Scientist: The target is a winged helix-turn-helix transcriptional regulator from the Bacteroidota/Chlorobiota group, or possibly one domain of it: MRIFAKTDVEMDNVELNAKKLEQLASRLKAIAHPVRIAIIEMLSNDSRLSVTEIYQLLDIEQAAASHHLNIMKNKGILESRREGKKIFYSLQNESLSEIIQCVNKCKD

The starting binder is an antibody Fv: VH: EVQLVQSGAEVKKPGSSVKVSCKASGYTFTDHDMNWVRQAPGQGLEWMGEIDPEDGETFYAQKFQGRVTITADKSTSTAYMELSSLRSEDTAVYYCARNGYYKRRAGEFDYWGQGTTVTVSS VL: DIQMTQSPSSLSASVGDRVTITCRISENISYRLAWYQQKPGKAPKLLIYAVKLLADGVPSRFSGSGSGTDFTLTISSLQPEDFATYYCQHGNKHTATFGQGTKLEIK

Backbone model:
């Protein structure tokens, strides 16, 4: 639902806010999975891991790990960097890792 | 081929300082943190601190805070560890050790220098 | 501060034996646990990182396992070159801690 629209300034702010909220919702949906939460925790504190290391640590198939990593990269949660024949993944920023930590504290 | 080559053995008097060098080759020096670990005769491994060679940020074990200074020179790909106010208990082999993989996993040291023996005697 | 205790502190074994060494840590940790081998007069050598991942060039008879506070290094069939001292190590944010070591001697 558009929030409105009474002035050009308010219309532009509503559209920018709606786009940001839609992007946030998309990113939150992408992390609502146990494997993807585990990946974020593994990559916290400026860590970088290859696809091989991720699927070995999680004890899952390579294709499954690549699937999760591609989704998370496309949603702007992860970034990747090629180093020779290896691709390393890292967090785009630490914000989602901090959110997960906050949720864990709330359970206490 | 990754190599870490350390400076030679030193004999020091109590109260003085020692500065050990560790020259890195075979990789991009600024891509990996450098650590210093010591081992007294017949004893276990003791972590002293680390440096990120890219920005010079350091972290030291509390035991050595105030006595150890770790530095890095990007132009020579060389890390240094200086320990001041030496005591006989500082007699040990001092190792440099690189963190594995691009940009840190603190505590996972994939390549080590050959060690530098520092003897502190009155 | 994190306390790390290895068990046993020393052991004797024969070539071909299966050997296990344990590392107990005072807090629950994620995956940042490593094992090193050190022979007299030599620098330590990384064997296992991230609990169970083999470092390059390490024989498959070495394996790591564990979670939480209890971790194990296993040598499935001991070879003459495996007699050494073994250290576990945990790294957390900008710190590292070593266990006290386990000396493995030939029987």
């Amino acid at each position: 639902m558009r929030i409105f629209a009474k002035t050009d300034v308010e219309m532009d702010n509503v559209e920018l806010n709606a786009k940001k909220l839609e992007q946030l919702a998309s990113r939150l949906k992408a992390i609502a999975h146990p494997v993807r939460i585990a990946i974020i925790e593994m990559l916290s504190n400026d860590s970088r891991l290859s696809v091989t290391e991720i699927y070995q640590l999680l004890d899952i198939e390579q294709a499954a790990a690549s699937h999760h990593l591609n989704i998370m990269k496309n949603k702007g949660i992860l970034e990747s960097r090629r180093e020779g024949k290896k691709i390393f993944y890292s967090l785009q920023n630490e914000s989602l890792s901090e959110i997960i930590q906050c949720v864990n504290k709330c359970k206490d | 081929e990754v190599q870490l080559v350390q400076s030679g053995a030193e004999v020091k008097k109590p109260g003085s300082s020692v500065k050990v060098s560790c020259k890195a080759s075979g990789y991009t020096f600024t891509d990996h943190d450098m650590n210093w670990v010591r081992q007294a005769p017949g004893q276990g491994l003791e972590w002293m601190g680390e440096i990120d060679p890219e920005d010079g940020e350091t972290f030291y074990a509390q035991k050595f805070q105030g006595r150890v200074t770790i530095t890095a020179d990007k132009s020579t790909s060389t890390a240094y560890m200086e320990l001041s106010s030496l005591r006989s208990e500082d007699t040990a082999v001092y190792y440099c050790a690189r963190n594995g993989y691009y940009k840190r996993r603190a505590g996972e040291f994939d390549y080590w220098g050959q060690g530098t023996t520092v003897t502190v005697s009155s | 501060d994190i306390q790390m205790t290895q068990s046993p502190s020393s052991l004797s074994a024969s070539v071909g034996d299966r050997v296990t060494i344990t590392c107990r840590i005072s807090e629950n940790i994620s995956y940042r646990l490593a094992w090193y081998q050190q022979k007299p007069g030599k620098a330590p050598k990384l064997l296992i990182y991230a609990v169970k991942l083999l470092a390059d060039g390490v024989p498959s008879r070495f394996s790591g396992s564990g979670s939480g506070t209890d971790f194990t290094l296993t040598i499935s069939s001991l070879q003459p070159e495996d007699f050494a001292t073994y250290y576990c190590q945990h790294g957390n944010k900008h710190t590292a801690t070593f266990g006290q070591g386990t000396k493995l001697e030939i029987k």

Where do they meet?

Colleague: The light chain lies against helical residues Met42, Glu53, Gln56 and Leu57 and reaches Ser47 in a loop. The heavy chain's CDR-H3 meets Arg48, Arg81 and Phe88. Binder residues carry H: or L:, target residues have no prefix, and numbering is sequential along each chain. Every structure, gain, loss and neutral effect here is a computational estimate rather than a measurement.

Scientist: The starting design is our template until something beats it. The first candidate combines H:Y101F, H:R104K and L:L53I. H:Tyr101 rests on Phe88, H:Arg104 has no stable partner, and L:Leu53 lies against Glu53, Gln56 and Leu57. Real talk, is this bad news for binding?

Colleague: Yes, predicted binding suffers badly. No reliable bound arrangement emerges, so contacts can't show which mutation is responsible. Even conservative substitutions can be costly together.

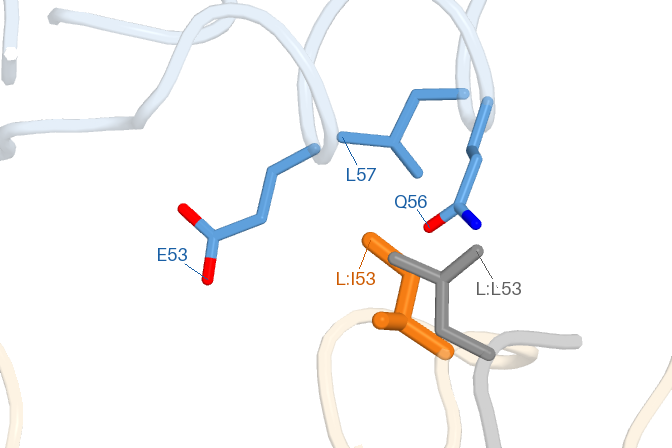
L:L53I beside target Glu53, Gln56 and Leu57, with the old side chain gray, the new one orange and target residues blue. Only one of the repeated predictions is pictured each time, with dashes for its possible hydrogen bonds; the text goes by what most predictions agree on, which may be fewer bonds.

Scientist: H:Tyr102 touches Arg48 and Arg81, hydrogen-bonding to the latter. Should H:Y102F be avoided?

Colleague: Not necessarily; it's predicted to be neutral, and the template stays. Without the hydroxyl, the ring settles against Glu83, while H:Arg104 gains contact with Ser47. These contacts may offset the lost ones.

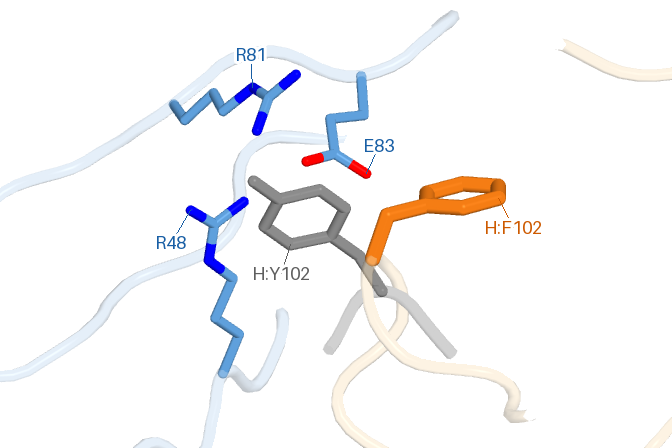
H:Y102F with target Arg48, Arg81 and Glu83.

Scientist: Next come H:Y102G, H:R105K and L:Y49E. H:Tyr102 has those same arginine contacts, H:Arg105 holds nothing steadily, and the framework residue L:Tyr49 hydrogen-bonds to Glu53. Say whether this raises binding.

Colleague: It doesn't; it lowers modelled binding sharply, and the binder can't be placed with confidence. Glycine may loosen CDR-H3 and glutamate may repel Glu53, but this candidate can't separate those effects.

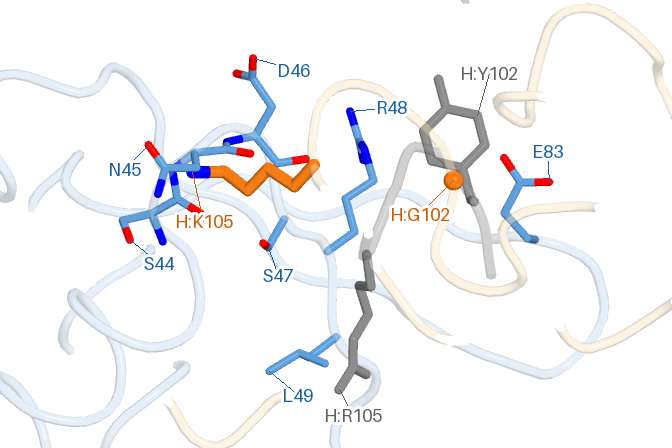
H:R105K and H:Y102G laid onto the template's pose, near target Ser44 through Leu49 and Glu83.

Scientist: Take H:Y101R, L:Y49R and L:K52M, where the old residues contact Phe88, Glu53 and Leu57, respectively. Do they make the binder stickier?

Colleague: No, far less sticky in the prediction, with no dependable pose to inspect. Arginine might seem a natural partner for Glu53, but trading two aromatic rings for flexible, charged side chains may spoil the fit. The methionine could also contribute.

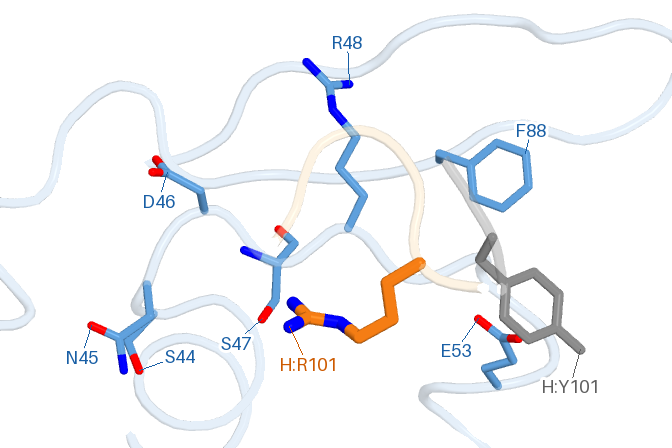
H:Y101R laid onto the template's pose, with target Ser44 through Arg48, Glu53 and Phe88.

Scientist: H:Lys103 in CDR-H3 only grazes Arg48. Does H:K103S make this a weaker binder?

Colleague: No, a stronger one by prediction, and it becomes the template. The serine only brushes Asp46 and Ser47, but the pose shifts. The H:Tyr101 backbone now hydrogen-bonds to Arg48, and H:Tyr102 leaves Arg81 to lie on Ser47 and bond to the Met42 backbone. H:Asp31 also escapes the like charge of Glu83. Removing a long, positive side chain near Arg48 probably lets the loop settle better.

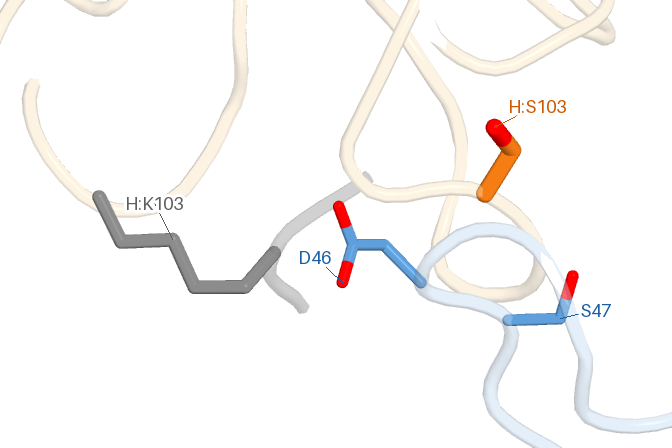
H:K103S near target Asp46 and Ser47, with the old binder laid onto the new pose.

Scientist: Now H:Asp31 in CDR-H1 just reaches Arg48, and L:Leu53 in CDR-L2 touches Glu53 and Leu57. Is H:D31E with L:L53M a neutral change?

Colleague: No, it's predicted to be detrimental. The glutamate finds no lasting partner, while the methionine keeps leucine's contacts and adds Gln56. These contacts don't clearly explain the decline.

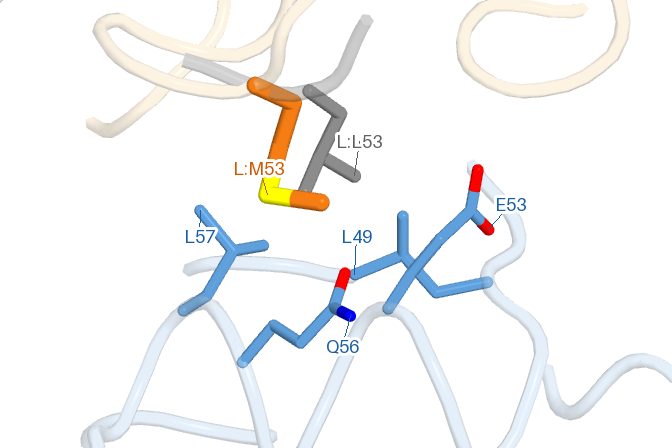
L:L53M with target Leu49, Glu53, Gln56 and Leu57.

Scientist: H:Tyr101 lies against Glu83 and Phe88, with its backbone bonded to Arg48, while L:Asn92 in CDR-L3 has no consistent contact. Are H:Y101Q and L:N92Y bad news?

Colleague: No, good news: computed binding rises, and both join the template. H:Gln101 hydrogen-bonds to Arg48, and L:Tyr92 rests on Asn45 while bonding to the target's Gln101. A close approach between the positive H:Arg104 and Arg48 also disappears in this model. A polar partner for arginine and a new foothold for CDR-L3 could each help.

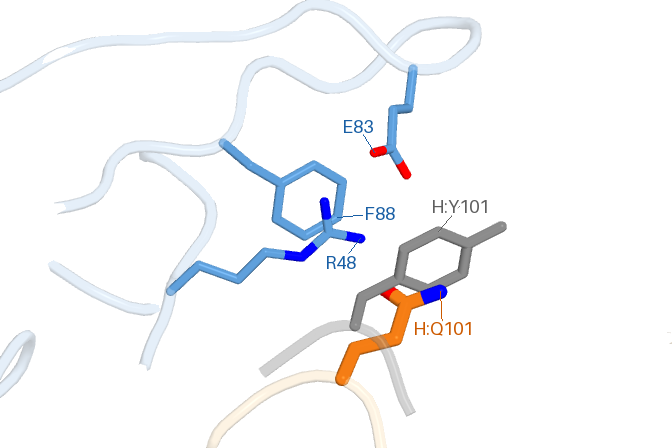
H:Y101Q with target Arg48, Glu83 and Phe88.

Scientist: Consider H:A106G, L:I29V and L:S30H. Neither H:Ala106 nor L:Ile29 steadily touches the target, and L:Ser30 in CDR-L1 skims Glu41. Should this set be avoided?

Colleague: No, it boosts predicted binding and becomes the template. L:His30 lies against Glu41 and hydrogen-bonds to it. L:Asn28 bonds to Glu41 too, and L:Tyr92 to Ser44. H:Gly106 grazes Asn45, L:Val29 has no steady contact, and backbone bonds from H:Arg104 to Asp46 and L:Lys93 to Asn45 are lost. Giving the Glu41 carboxylate hydrogen-bond donors is a plausible benefit, though no mutation is isolated.

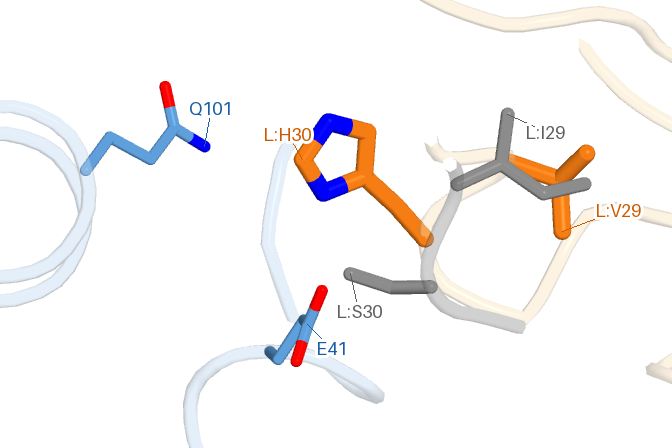
L:S30H and L:I29V with target Glu41 and Gln101.

Scientist: So L:Tyr92 bonds to target Ser44 and Gln101 and covers Asn45. Say whether L:Y92T raises binding.

Colleague: It doesn't; expected binding falls. Threonine hardly reaches Asn45 and makes neither hydrogen bond, and L:Asn28 loses its bond to Glu41. The short, branched side chain probably can't span the gap.

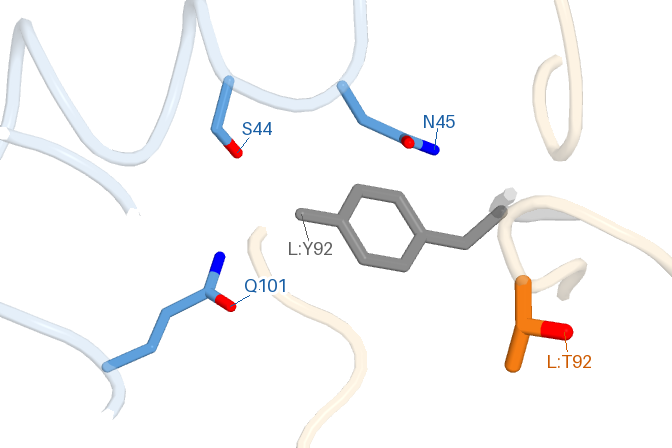
L:Y92T with target Ser44, Asn45 and Gln101.

Scientist: L:Tyr31 in CDR-L1 sits against Glu41 and Met42. Does L:Y31W make the binder stickier?

Colleague: No, about equally sticky as modelled, so tyrosine stays. Tryptophan keeps both contacts and reaches Leu57, while H:Tyr102 gains packing against Met42. This helical surface seems to accommodate a larger ring without rewarding it.

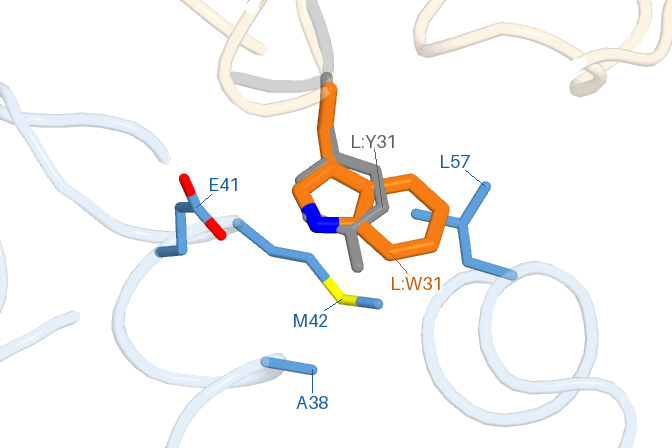
L:Y31W with target Ala38, Glu41, Met42 and Leu57.

Scientist: L:Y31V replaces that same ring on Glu41 and Met42 with valine. Is this a weaker binder?

Colleague: Yes, it's predicted to be weaker. Valine touches Leu57 instead, and the L:Asn28 bond to Glu41 goes, although the H:Arg105 backbone gains one to Asn45. Hydrophobicity alone appears insufficient; covering Glu41 and Met42 probably takes a broader side chain.

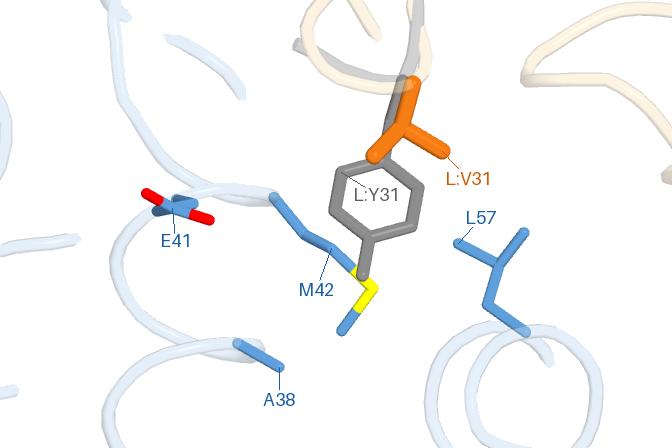
L:Y31V with target Ala38, Glu41, Met42 and Leu57.

Scientist: L:His30 bonds to Glu41. L:Arg32 bonds to the backbones of Glu41, Met42 and Ser44, and to the Ser44 and Ser47 side chains. Is L:H30N with L:R32G neutral?

Colleague: No, the computed effect is detrimental. Asparagine touches Glu41 and bonds to Ser44, but glycine replaces none of arginine's network. The bonds from L:Asn28 to Glu41 and L:Tyr92 to Ser44 also vanish, while the L:Lys93 backbone regains Asn45. Arginine suits the exposed carbonyls at a helix end, so its loss is a likely cause, though the mutations aren't separated.

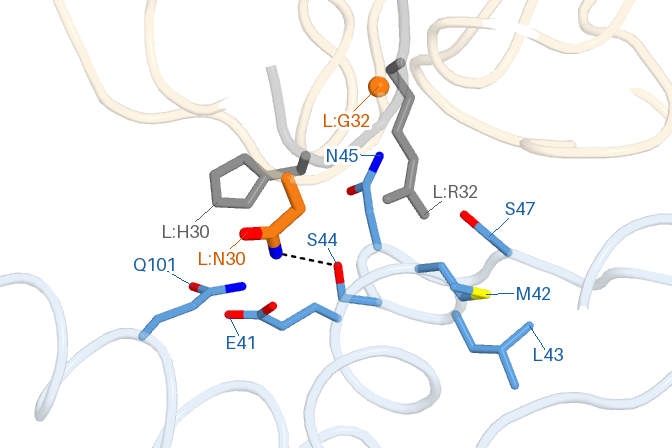
L:R32G and L:H30N with target Glu41 through Asn45, Ser47 and Gln101.

Scientist: Back to L:Tyr92, which engages target Ser44, Asn45 and Gln101. Is L:Y92M bad news for binding?

Colleague: No, the prediction is neutral news, and the template keeps tyrosine. Methionine lies on Asn45 without either hydrogen bond. L:Asn28 loses its bond to Glu41, but the H:Gly106 and L:Lys93 backbones bond to Asn45. Set beside threonine, this suggests that reach matters more than a hydroxyl, perhaps with the backbone bonds compensating.

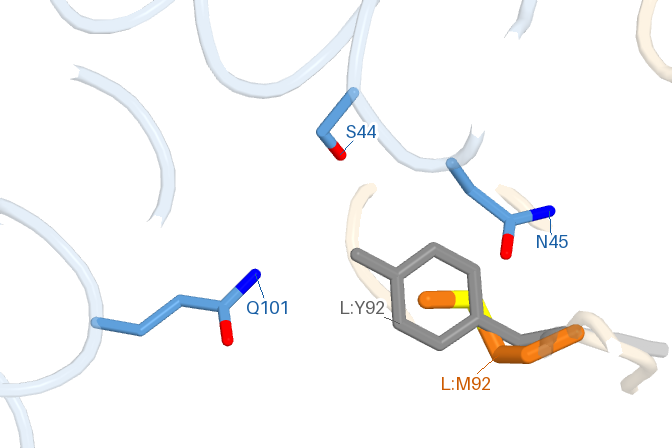
L:Y92M with target Ser44, Asn45 and Gln101.

Scientist: H:Tyr102 rests on Ser47 and Leu49 and bonds to the Met42 and Arg48 backbones. H:Ser103 now bonds to Ser47, and L:Tyr49 both touches and bonds to Glu53. Should the combination of H:Y102S, H:S103I and L:Y49L be avoided?

Colleague: Yes, predicted binding drops steeply, leaving no trustworthy pose. Losing both rings and the serine's hydrogen bond may undermine both chains' footing, but the blame can't be divided.

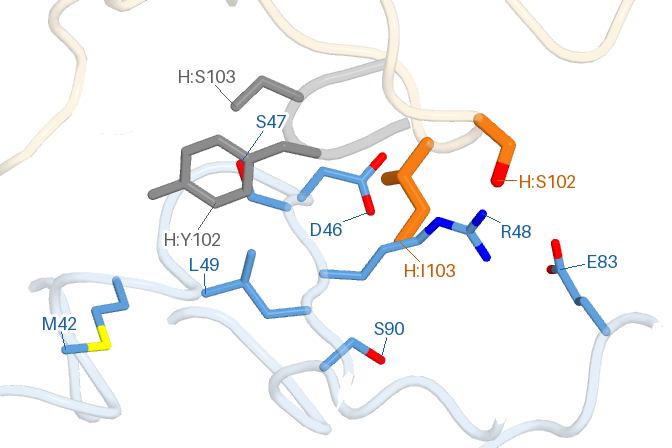
H:Y102S and H:S103I laid onto the template's pose, with target Met42, Asp46 through Leu49, Glu83 and Ser90.

Scientist: Now take L:Y49E alone, replacing that tyrosine against Glu53. Say whether it raises binding.

Colleague: It doesn't; modelled binding is far lower. The glutamate makes no stable contact. In CDR-L1, L:Asn28 and L:His30 lose their bonds to Glu41 and L:Tyr31 its packing there, though H:Arg104 gains a salt bridge to Asp46. Lost ring contact and repulsion from Glu53 are the likely causes. This mutation may also account for much of the loss in the earlier triple containing it.

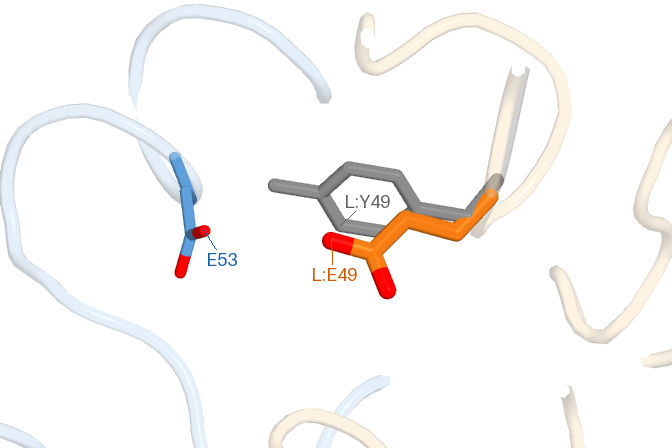
L:Y49E with target Glu53.

Scientist: H:S103G and L:Y31F each remove a hydroxyl, from the serine bonded to Ser47 and the tyrosine lying on Glu41 and Met42. Do they make the binder stickier?

Colleague: No, less sticky by prediction. Phenylalanine keeps both contacts, but glycine merely brushes Ser47. H:Tyr102 loses its backbone bond with Arg48, L:Asn28 its bond to Glu41, and L:Tyr49 its packing against Glu53. A looser CDR-H3 could explain this, although the missing tyrosine hydroxyl may matter too.

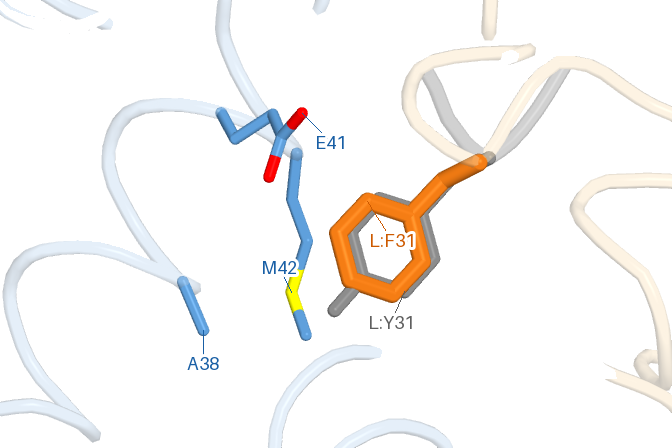
L:Y31F with target Ala38, Glu41 and Met42.

Scientist: Which design comes out best overall?

Colleague: The template carrying H:Y101Q, H:K103S, H:A106G, L:I29V, L:S30H and L:N92Y. It is predicted to bind far better than the start, with a confidently modelled interface: VH: EVQLVQSGAEVKKPGSSVKVSCKASGYTFTDHDMNWVRQAPGQGLEWMGEIDPEDGETFYAQKFQGRVTITADKSTSTAYMELSSLRSEDTAVYYCARNGQYSRRGGEFDYWGQGTTVTVSS VL: DIQMTQSPSSLSASVGDRVTITCRISENVHYRLAWYQQKPGKAPKLLIYAVKLLADGVPSRFSGSGSGTDFTLTISSLQPEDFATYYCQHGYKHTATFGQGTKLEIK

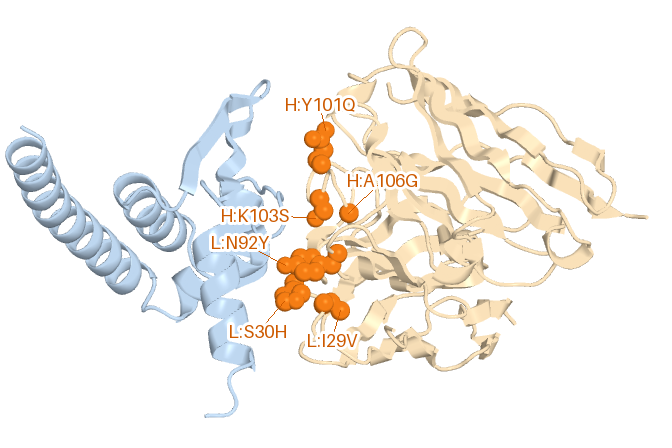
The final complex, with the target pale blue, the binder pale orange and side chains that differ from the start as orange spheres.

Scientist: What does this target want from a binder?

Colleague: The predictions favor hydrogen-bond donors and broad side chains along the stretch from Glu41 to Leu49. In CDR-L1, that means L:Asn28 and L:His30 at Glu41, tyrosine or tryptophan at L:31 over Met42, and L:Arg32 at the helix end. L:92 needs enough length to cover Asn45, as tyrosine and methionine have.

In CDR-H3, they favor an aromatic ring at H:102 and a small, polar serine at H:103 beside Ser47. The best design also pairs H:Gln101 with Arg48 and forms a salt bridge from H:Arg105 to Asp46, although H:Arg104 again sits near the like charge of Arg48. On the neighboring helix, L:Tyr49 holds Glu53, while L:Ala50, L:Lys52 and L:Leu53 gather around Leu57.

The predictions argue against an acid facing Glu53, lysine at H:103, and short, branched residues at L:31 or L:92. They also urge caution about mutating CDR-H3 together with L:Tyr49 or L:Leu53, since every such candidate loses its reliable pose.